Engineer: A lone tyrosine stands out in the largely helical site on our target, nucleoid-associated protein JQS30_13870 from the Terrabacteria group.

The target sequence is: MFPGGDMQSLLKQAQKMQEDYVQAQQELNESEVTASAGGGLVSATVSGAGELLGVKIDPKAVDPDDVEALEDLVLAAVQAANNEAKKVAEEKLGPISEALGGMGGGMGLPGM

The starting minibinder, 82 residues long, is: SLSPFERFLREHRRIERLFYANRHNARIRAIHRTVLMYYRAALDYEEEYGGGSDEDRAQVAEVARRLIRMLRFRAALVRLLA

Computed backbone of the complex, before any changes:
């Protein structure tokens, strides 16, 4: 087989995979994930990239005599949101990252 | 000054250090295998067309520029995974 004849095809495939990764990363960066704790008393929103964007606290969650309880709820909500964001990121980028590593015959990139 | 293909070769050599430093990581080894495939294909392409017409040489230069962009993307991905 003539190796020089395949170069344009290989570059097109490499460019498409790069574009797919950048697109997926952009979609992930623009996504938001919200999780809650205490039956909805505290919620946290993070981006798909893991940046904390906001926390909402129901006034019913606030006991001035027990601030530690509120702190625990906030921590739990943020941890839950981060865990969900990790799942979303793996779902979005995992297949593309695997294909970039040369195991993705179905995506058109040659394996070793 | 370096031709675009000579720049590609320099970039490939530089990036090989990055792959070596992360050789324990299976995903990075897999990316390295595809980079090596592109490297071999690029050497064959330049051997075939690099001594040809002005049009052939211009095409080799354009391919080399695209290969450099591909290498830089892969290096960035490796740094993310490391």
């Amino acid at each position: 087989m003539f190796p020089g004849g395949d170069m344009q095809s290989l570059l097109k495939q490499a460019q498409k995979m790069q574009e797919d990764y950048v697109q997926a990363q952009q979609e992930l960066n623009e996504s938001e994930v919200t999780a809650s704790a205490g039956g909805g008393l505290v919620s946290a929103t993070v981006s798909g990239a893991g940046e904390l964007l906001g926390v909402k606290i129901d006034p019913k969650a606030v006991d001035p005599d027990d601030v530690e309880a509120l702190e625990d709820l906030v921590l739990a909500a943020v941890q839950a949101a981060n865990n969900e964001a990790k799942k979303v990121a793996e779902e979005k980028l995992g297949p593309i990252s695997e294909a970039l590593g040369g195991m993705g015959g179905g995506m058109g990139l040659p394996g070793m | 000054s370096l031709s675009p293909f000579e720049r590609f070769l320099r970039e490939h050599r530089r990036i090989e250090r990055l792959f070596y430093a992360n050789r324990h990581n299976a995903r990075i080894r897999a990316i390295h295998r595809t980079v090596l495939m592109y490297y071999r294909a690029a050497l064959d392409y330049e051997e075939e067309y690099g001594g040809g017409s002005d049009e052939d040489r211009a095409q080799v230069a354009e391919v080399a520029r695209r290969l450099i962009r591909m290498l830089r993307f892969r290096a960035a991905l490796v740094r993310l995974l490391a």

Analyst: Every structure and binding effect we discuss is computed rather than measured.

Engineer: What does F73M, in the binder's helix 3, do?

Analyst: Predicted affinity is lower than for the start. A flexible chain replaces an aromatic ring, but neither design has a reliable placement on the target, so contacts cannot explain the difference.

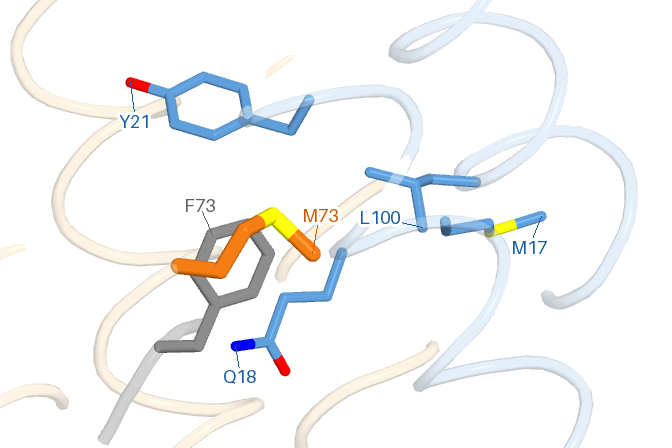
F73M with target M17, Q18, Y21 and L100, showing the old side chain in gray, the new one in orange and target residues in blue. In every panel, a dashed line is a polar contact in that particular model; the discussion ignores those that don't recur across predictions.

Engineer: And A30S/L80I on the start, in helices 2 and 3?

Analyst: This also lowers predicted affinity. One swap adds a hydroxyl and the other moves a branch nearer the backbone. The binding mode remains uncertain, leaving the loss unexplained.

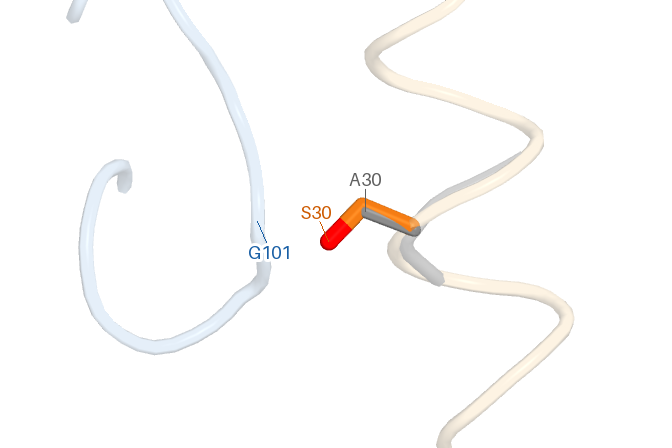
A30S with target G101, the old binder laid onto the new pose.

Engineer: What about M70F/L80Q, both in helix 3?

Analyst: Predicted affinity is higher, making this the best design so far, and both swaps carry forward. The binder now has a credible placement: its F70 rests against target A14, and its Q80 grazes target Y21 and Q25. A small alanine plausibly leaves room for a ring, while glutamine suits polar neighbors, though neither swap can be credited alone.

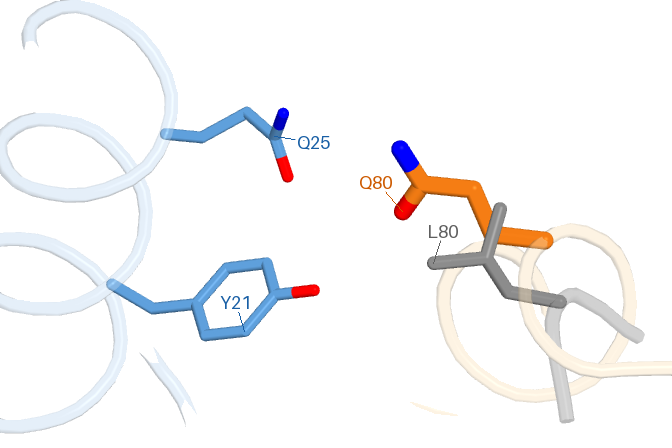
L80Q with target Y21 and Q25.

Engineer: From there, how does R27S/Q59T fare, in helices 2 and 3?

Analyst: It has far lower predicted affinity. Binder R27 hydrogen-bonds to target S97 and the backbone of L109, while binder Q59 only brushes target Q8. With the shorter side chains, no dependable complex emerges. Losing arginine's reach may matter, but the two effects are mixed.

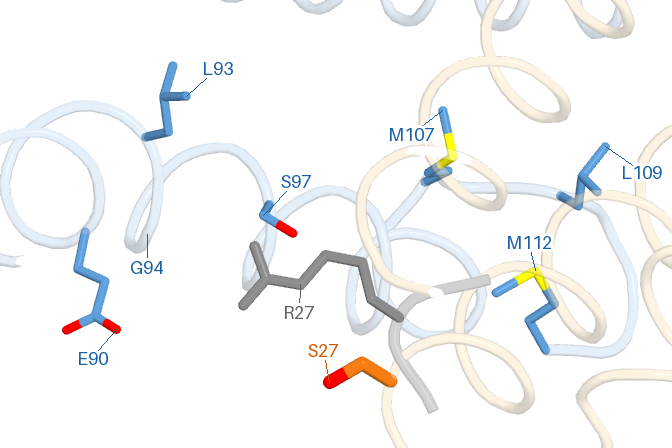
R27S with target residues including E90, S97 and L109.

Engineer: Suppose two helix 2 arginines become hydrophobic, with R27F/R33I?

Analyst: Predicted affinity is much lower, and the placement becomes uncertain. Phenylalanine cannot make the hydrogen bonds of binder R27, whereas binder R33 has just a glancing contact with target G101 to lose. That points tentatively to position 27.

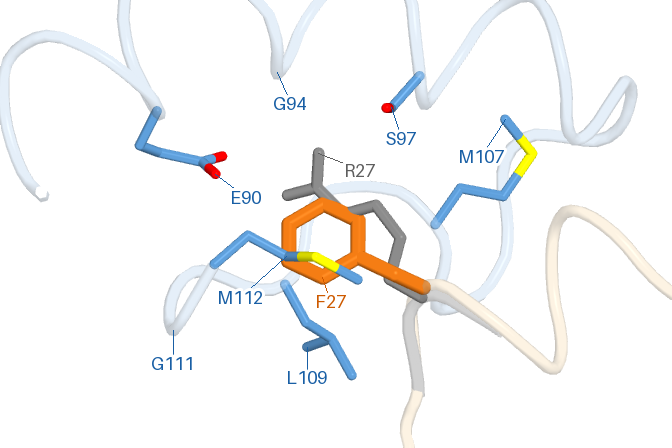
R27F with target residues including E90, S97 and L109, the variant laid onto the earlier design's pose.

Engineer: How does F73M behave now that the binder has F70 and Q80?

Analyst: Predicted affinity falls far below that of the best design so far. Binder F73 lies against target Q18 and Y21, and the methionine version has no trustworthy pose. Its flexible chain may offer that patch a less definite shape.

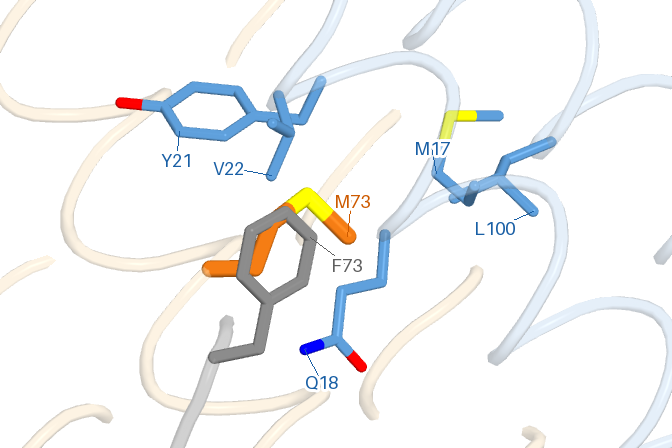
F73M with target M17, Q18, Y21, V22 and L100.

Engineer: What comes of A26T/R74K, in helices 2 and 3?

Analyst: A large drop in predicted affinity. Binder A26 has no consistent target contact, but R74 leans on target L100 and hydrogen-bonds to its backbone. The variant cannot be placed reliably. Lysine keeps the charge and may miss the geometry, or the branched threonine may strain its helix.

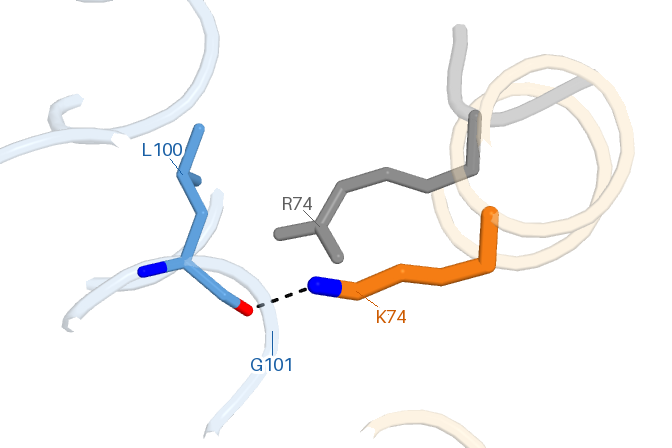
R74K with target L100 and G101.

Engineer: And N25T/Y45F, in a loop and helix 2?

Analyst: Here too predicted affinity is far lower, with no clear binding mode. Binder Y45 sits against target G4 and M7, while N25 makes no lasting contact. Either removing the hydroxyl or altering the binder's loop could be responsible.

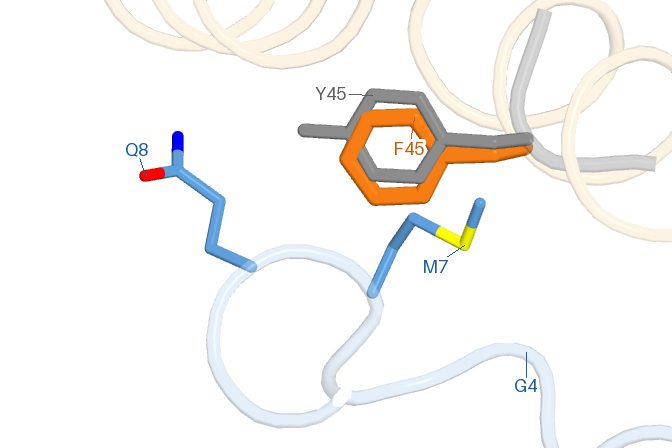
Y45F with target G4, M7 and Q8.

Engineer: What does M37W do in the middle of helix 2?

Analyst: It lowers predicted affinity. Binder M37 lightly touches target L10, and with tryptophan the placement is unresolved. Perhaps the bulky ring does not fit, since a light contact need not mean spare room.

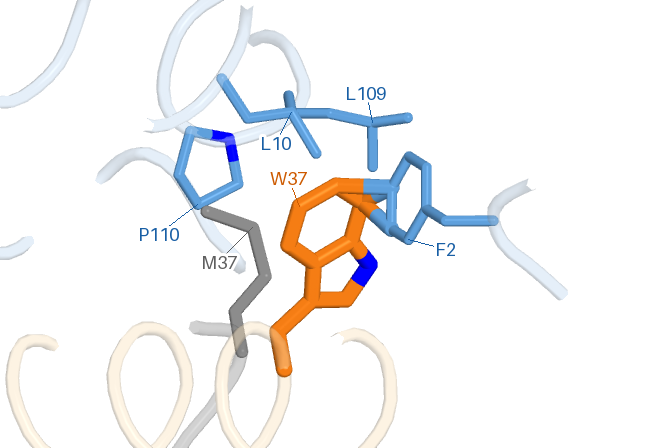
M37W with target F2, L10, L109 and P110.

Engineer: How about T34M/R66P, in helices 2 and 3?

Analyst: Predicted affinity is lower. Binder T34 hydrogen-bonds to the backbone of target G101, and binder R66 bonds to target Q8 while resting on L11. Neither replacement side chain can make those bonds, and proline tends to disrupt helices. Without a reliable new pose, either swap could explain the loss.

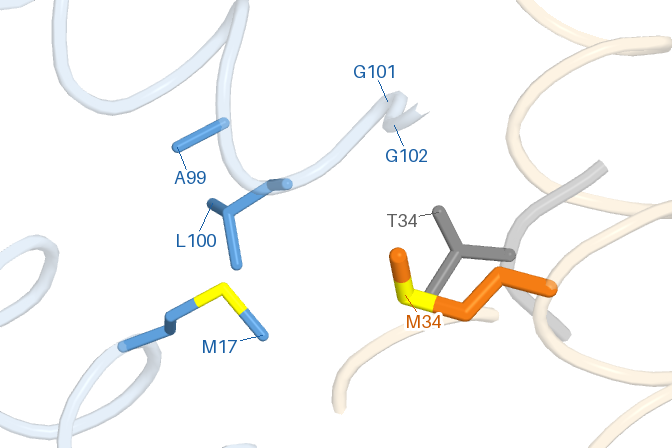
T34M with target residues including L100, G101 and G102.

Engineer: And T34R/L81A, the latter near the end of helix 3?

Analyst: That design is far lower in predicted affinity and has no settled placement. Binder L81 has no stable target contact to give up, but T34 has its bond to target G101. Arginine, like methionine, may be too long so near the target backbone, although neither is tested alone.

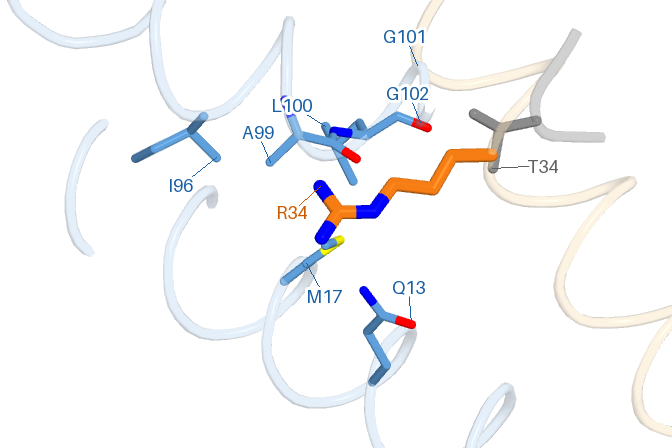
T34R with target residues including M17, L100 and G101, the variant laid onto the earlier design's pose.

Engineer: What happens with R27Y by itself?

Analyst: Predicted affinity goes down, so M70F/L80Q remains the best design so far. The arginine bonded to target S97 and L109 is gone, and the pose is uncertain. This isolates position 27 and, in line with the serine and phenylalanine designs, suggests a preference for a long, positive hydrogen-bond donor.

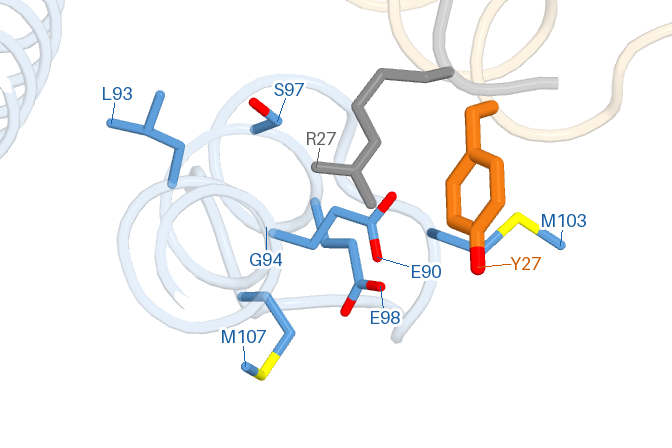
R27Y with target residues including E90, S97 and E98.

Engineer: What about F73I/R74M, neighbors in helix 3?

Analyst: Predicted affinity is far higher, and both swaps enter the best design so far. Binder I73 still meets target Q18 and Y21, while M74 keeps the contact with target L100 without arginine's hydrogen bond.

The pose also shifts. Binder Y38 gains a hydrogen bond to the backbone of target A14, and binder F70 and A76 reach target Q18 and Y21, respectively. Binder A41 and L67 leave target M7, and R66 loses its bond to target Q8. Isoleucine, smaller than phenylalanine and stiffer than methionine, may help the helices reseat, and a nonpolar residue at 74 may suit the target's leucine. Their shares cannot be separated.

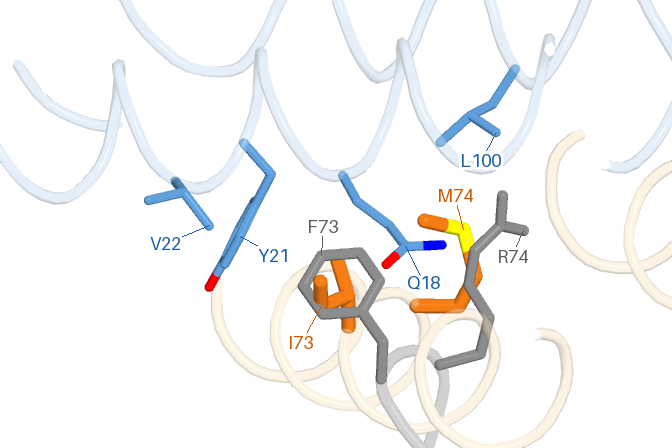
F73I/R74M with target Q18, Y21, V22 and L100.

Engineer: And if that design takes M74V?

Analyst: Predicted affinity rises again, so valine carries forward. Binder V74 still touches target L100. Binder R27 gains a salt bridge with target E90, I31 meets target S97, and F70 trades target Q18 for M17, while binder A76 leaves target Y21. A compact nonpolar side chain may let the surrounding surfaces fit more closely.

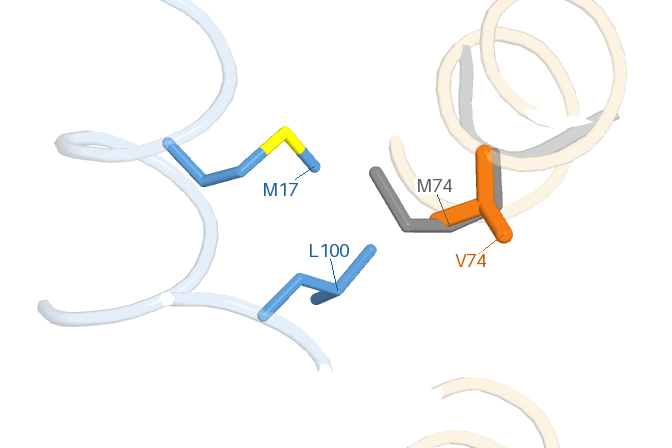
M74V with target M17 and L100.

Engineer: How does R66K/L77K, both in helix 3, compare?

Analyst: Its predicted affinity is much lower. Binder K66 retains arginine's contact with target L11. Binder L77 nestles among target Y21, L93 and S97, whereas K77 exchanges Y21 for L100 and hydrogen-bonds to S97 and the L93 backbone. Binder Q80 loses its bond and packing with target Y21, and I31 leaves target S97. The new bonds may not repay putting a charge among leucines, though K66 could contribute.

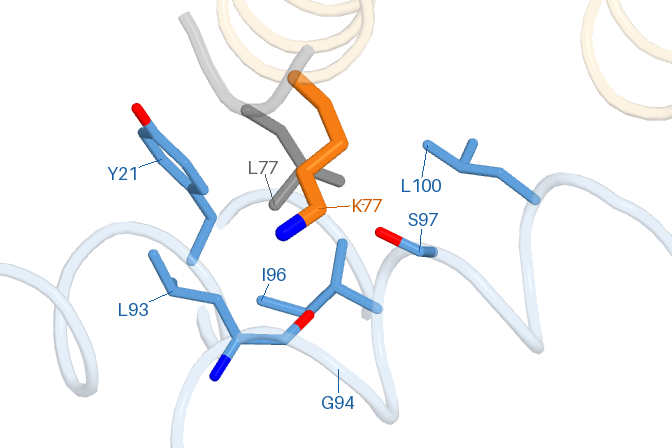
L77K with target residues including Y21, L93, S97 and L100.

Engineer: What of R33H/L77S, in helices 2 and 3?

Analyst: Predicted affinity is lower than for the best design so far. Binder R33 has no regular partner, while H33 touches target G104 and bonds to its backbone. Binder R27 gains links to target S97 and E98, and A76 meets target Y21. But S77 merely skims target I96, S97 and L100, binder F70 and I73 lose target M17, and binder Y49 loses target P3. The lost packing seems to outweigh the added polar contacts.

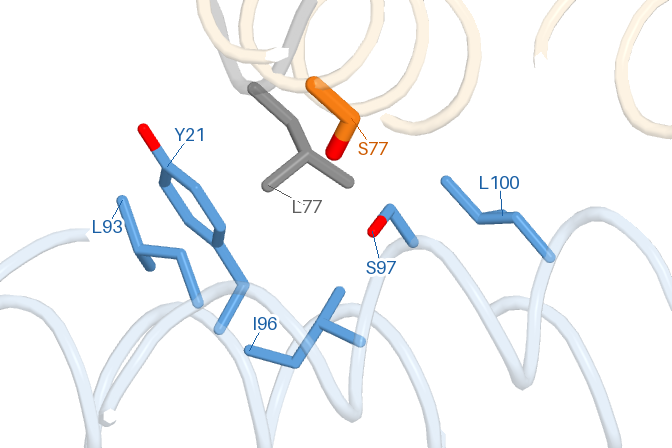
L77S with target Y21, L93, I96, S97 and L100.

Engineer: And Y45F/R69S, in helices 2 and 3?

Analyst: Predicted affinity is about unchanged, and neither swap is kept. Binder Y45 contacts target P3 and M7, while F45 retains only M7. The hydrogen bond from binder R69 to target Q18 becomes a faint touch with serine. Both the tyrosine hydroxyl and that bond appear dispensable here, so the earlier N25T/Y45F loss may reflect the loop swap or the different pose.

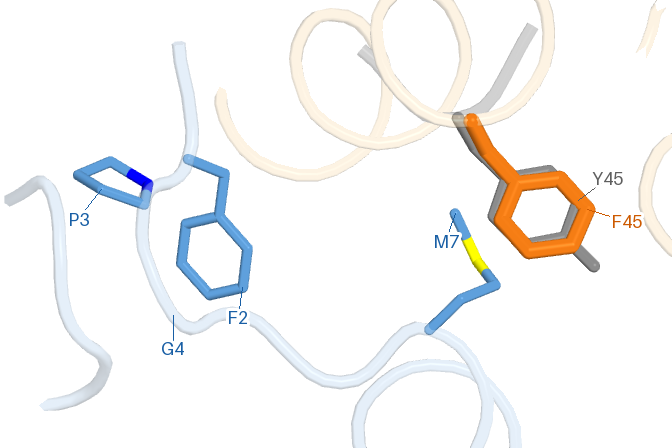
Y45F with target F2, P3, G4 and M7.

Engineer: Which design ranks highest overall?

Analyst: The one carrying M70F/F73I/R74V/L80Q relative to the start, with far higher predicted affinity and a confidently modelled interface.

Its sequence is: SLSPFERFLREHRRIERLFYANRHNARIRAIHRTVLMYYRAALDYEEEYGGGSDEDRAQVAEVARRLIRFLRIVAALVRQLA

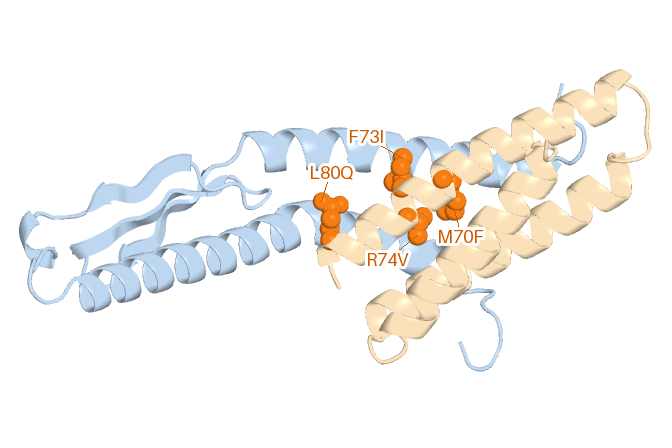
The whole final complex, with the target pale blue, the binder pale orange and side chains that differ from the start as orange spheres.

Engineer: So what does this target want from a binder?

Analyst: The predictions favor a nonpolar face on helix 3. That means an aromatic F70 against target A14, M17 and L100, a branched I73 against target M17, Q18 and Y21, a compact V74 on target L100, and L77 among target Y21, L93 and S97. At its edge, polar Q80 hydrogen-bonds to target Y21 and Q25.

On helix 2, they favor a long, positive R27 opposite target E90 and a small T34 bonding to the target backbone at L100 and G104. Binder Y38 bonds to the backbone of target L10 and A14, though no swap tests it. Binder M37 covers target L10, and a ring at 45 covers target M7.

The clearest things to avoid, from single swaps, are methionine at 73, tryptophan at 37 and tyrosine at 27. Less certainly, because the swaps come in pairs, the predictions disfavor long side chains at 34, proline within helix 3, and charged or small polar residues at 77, even when the design gains hydrogen bonds.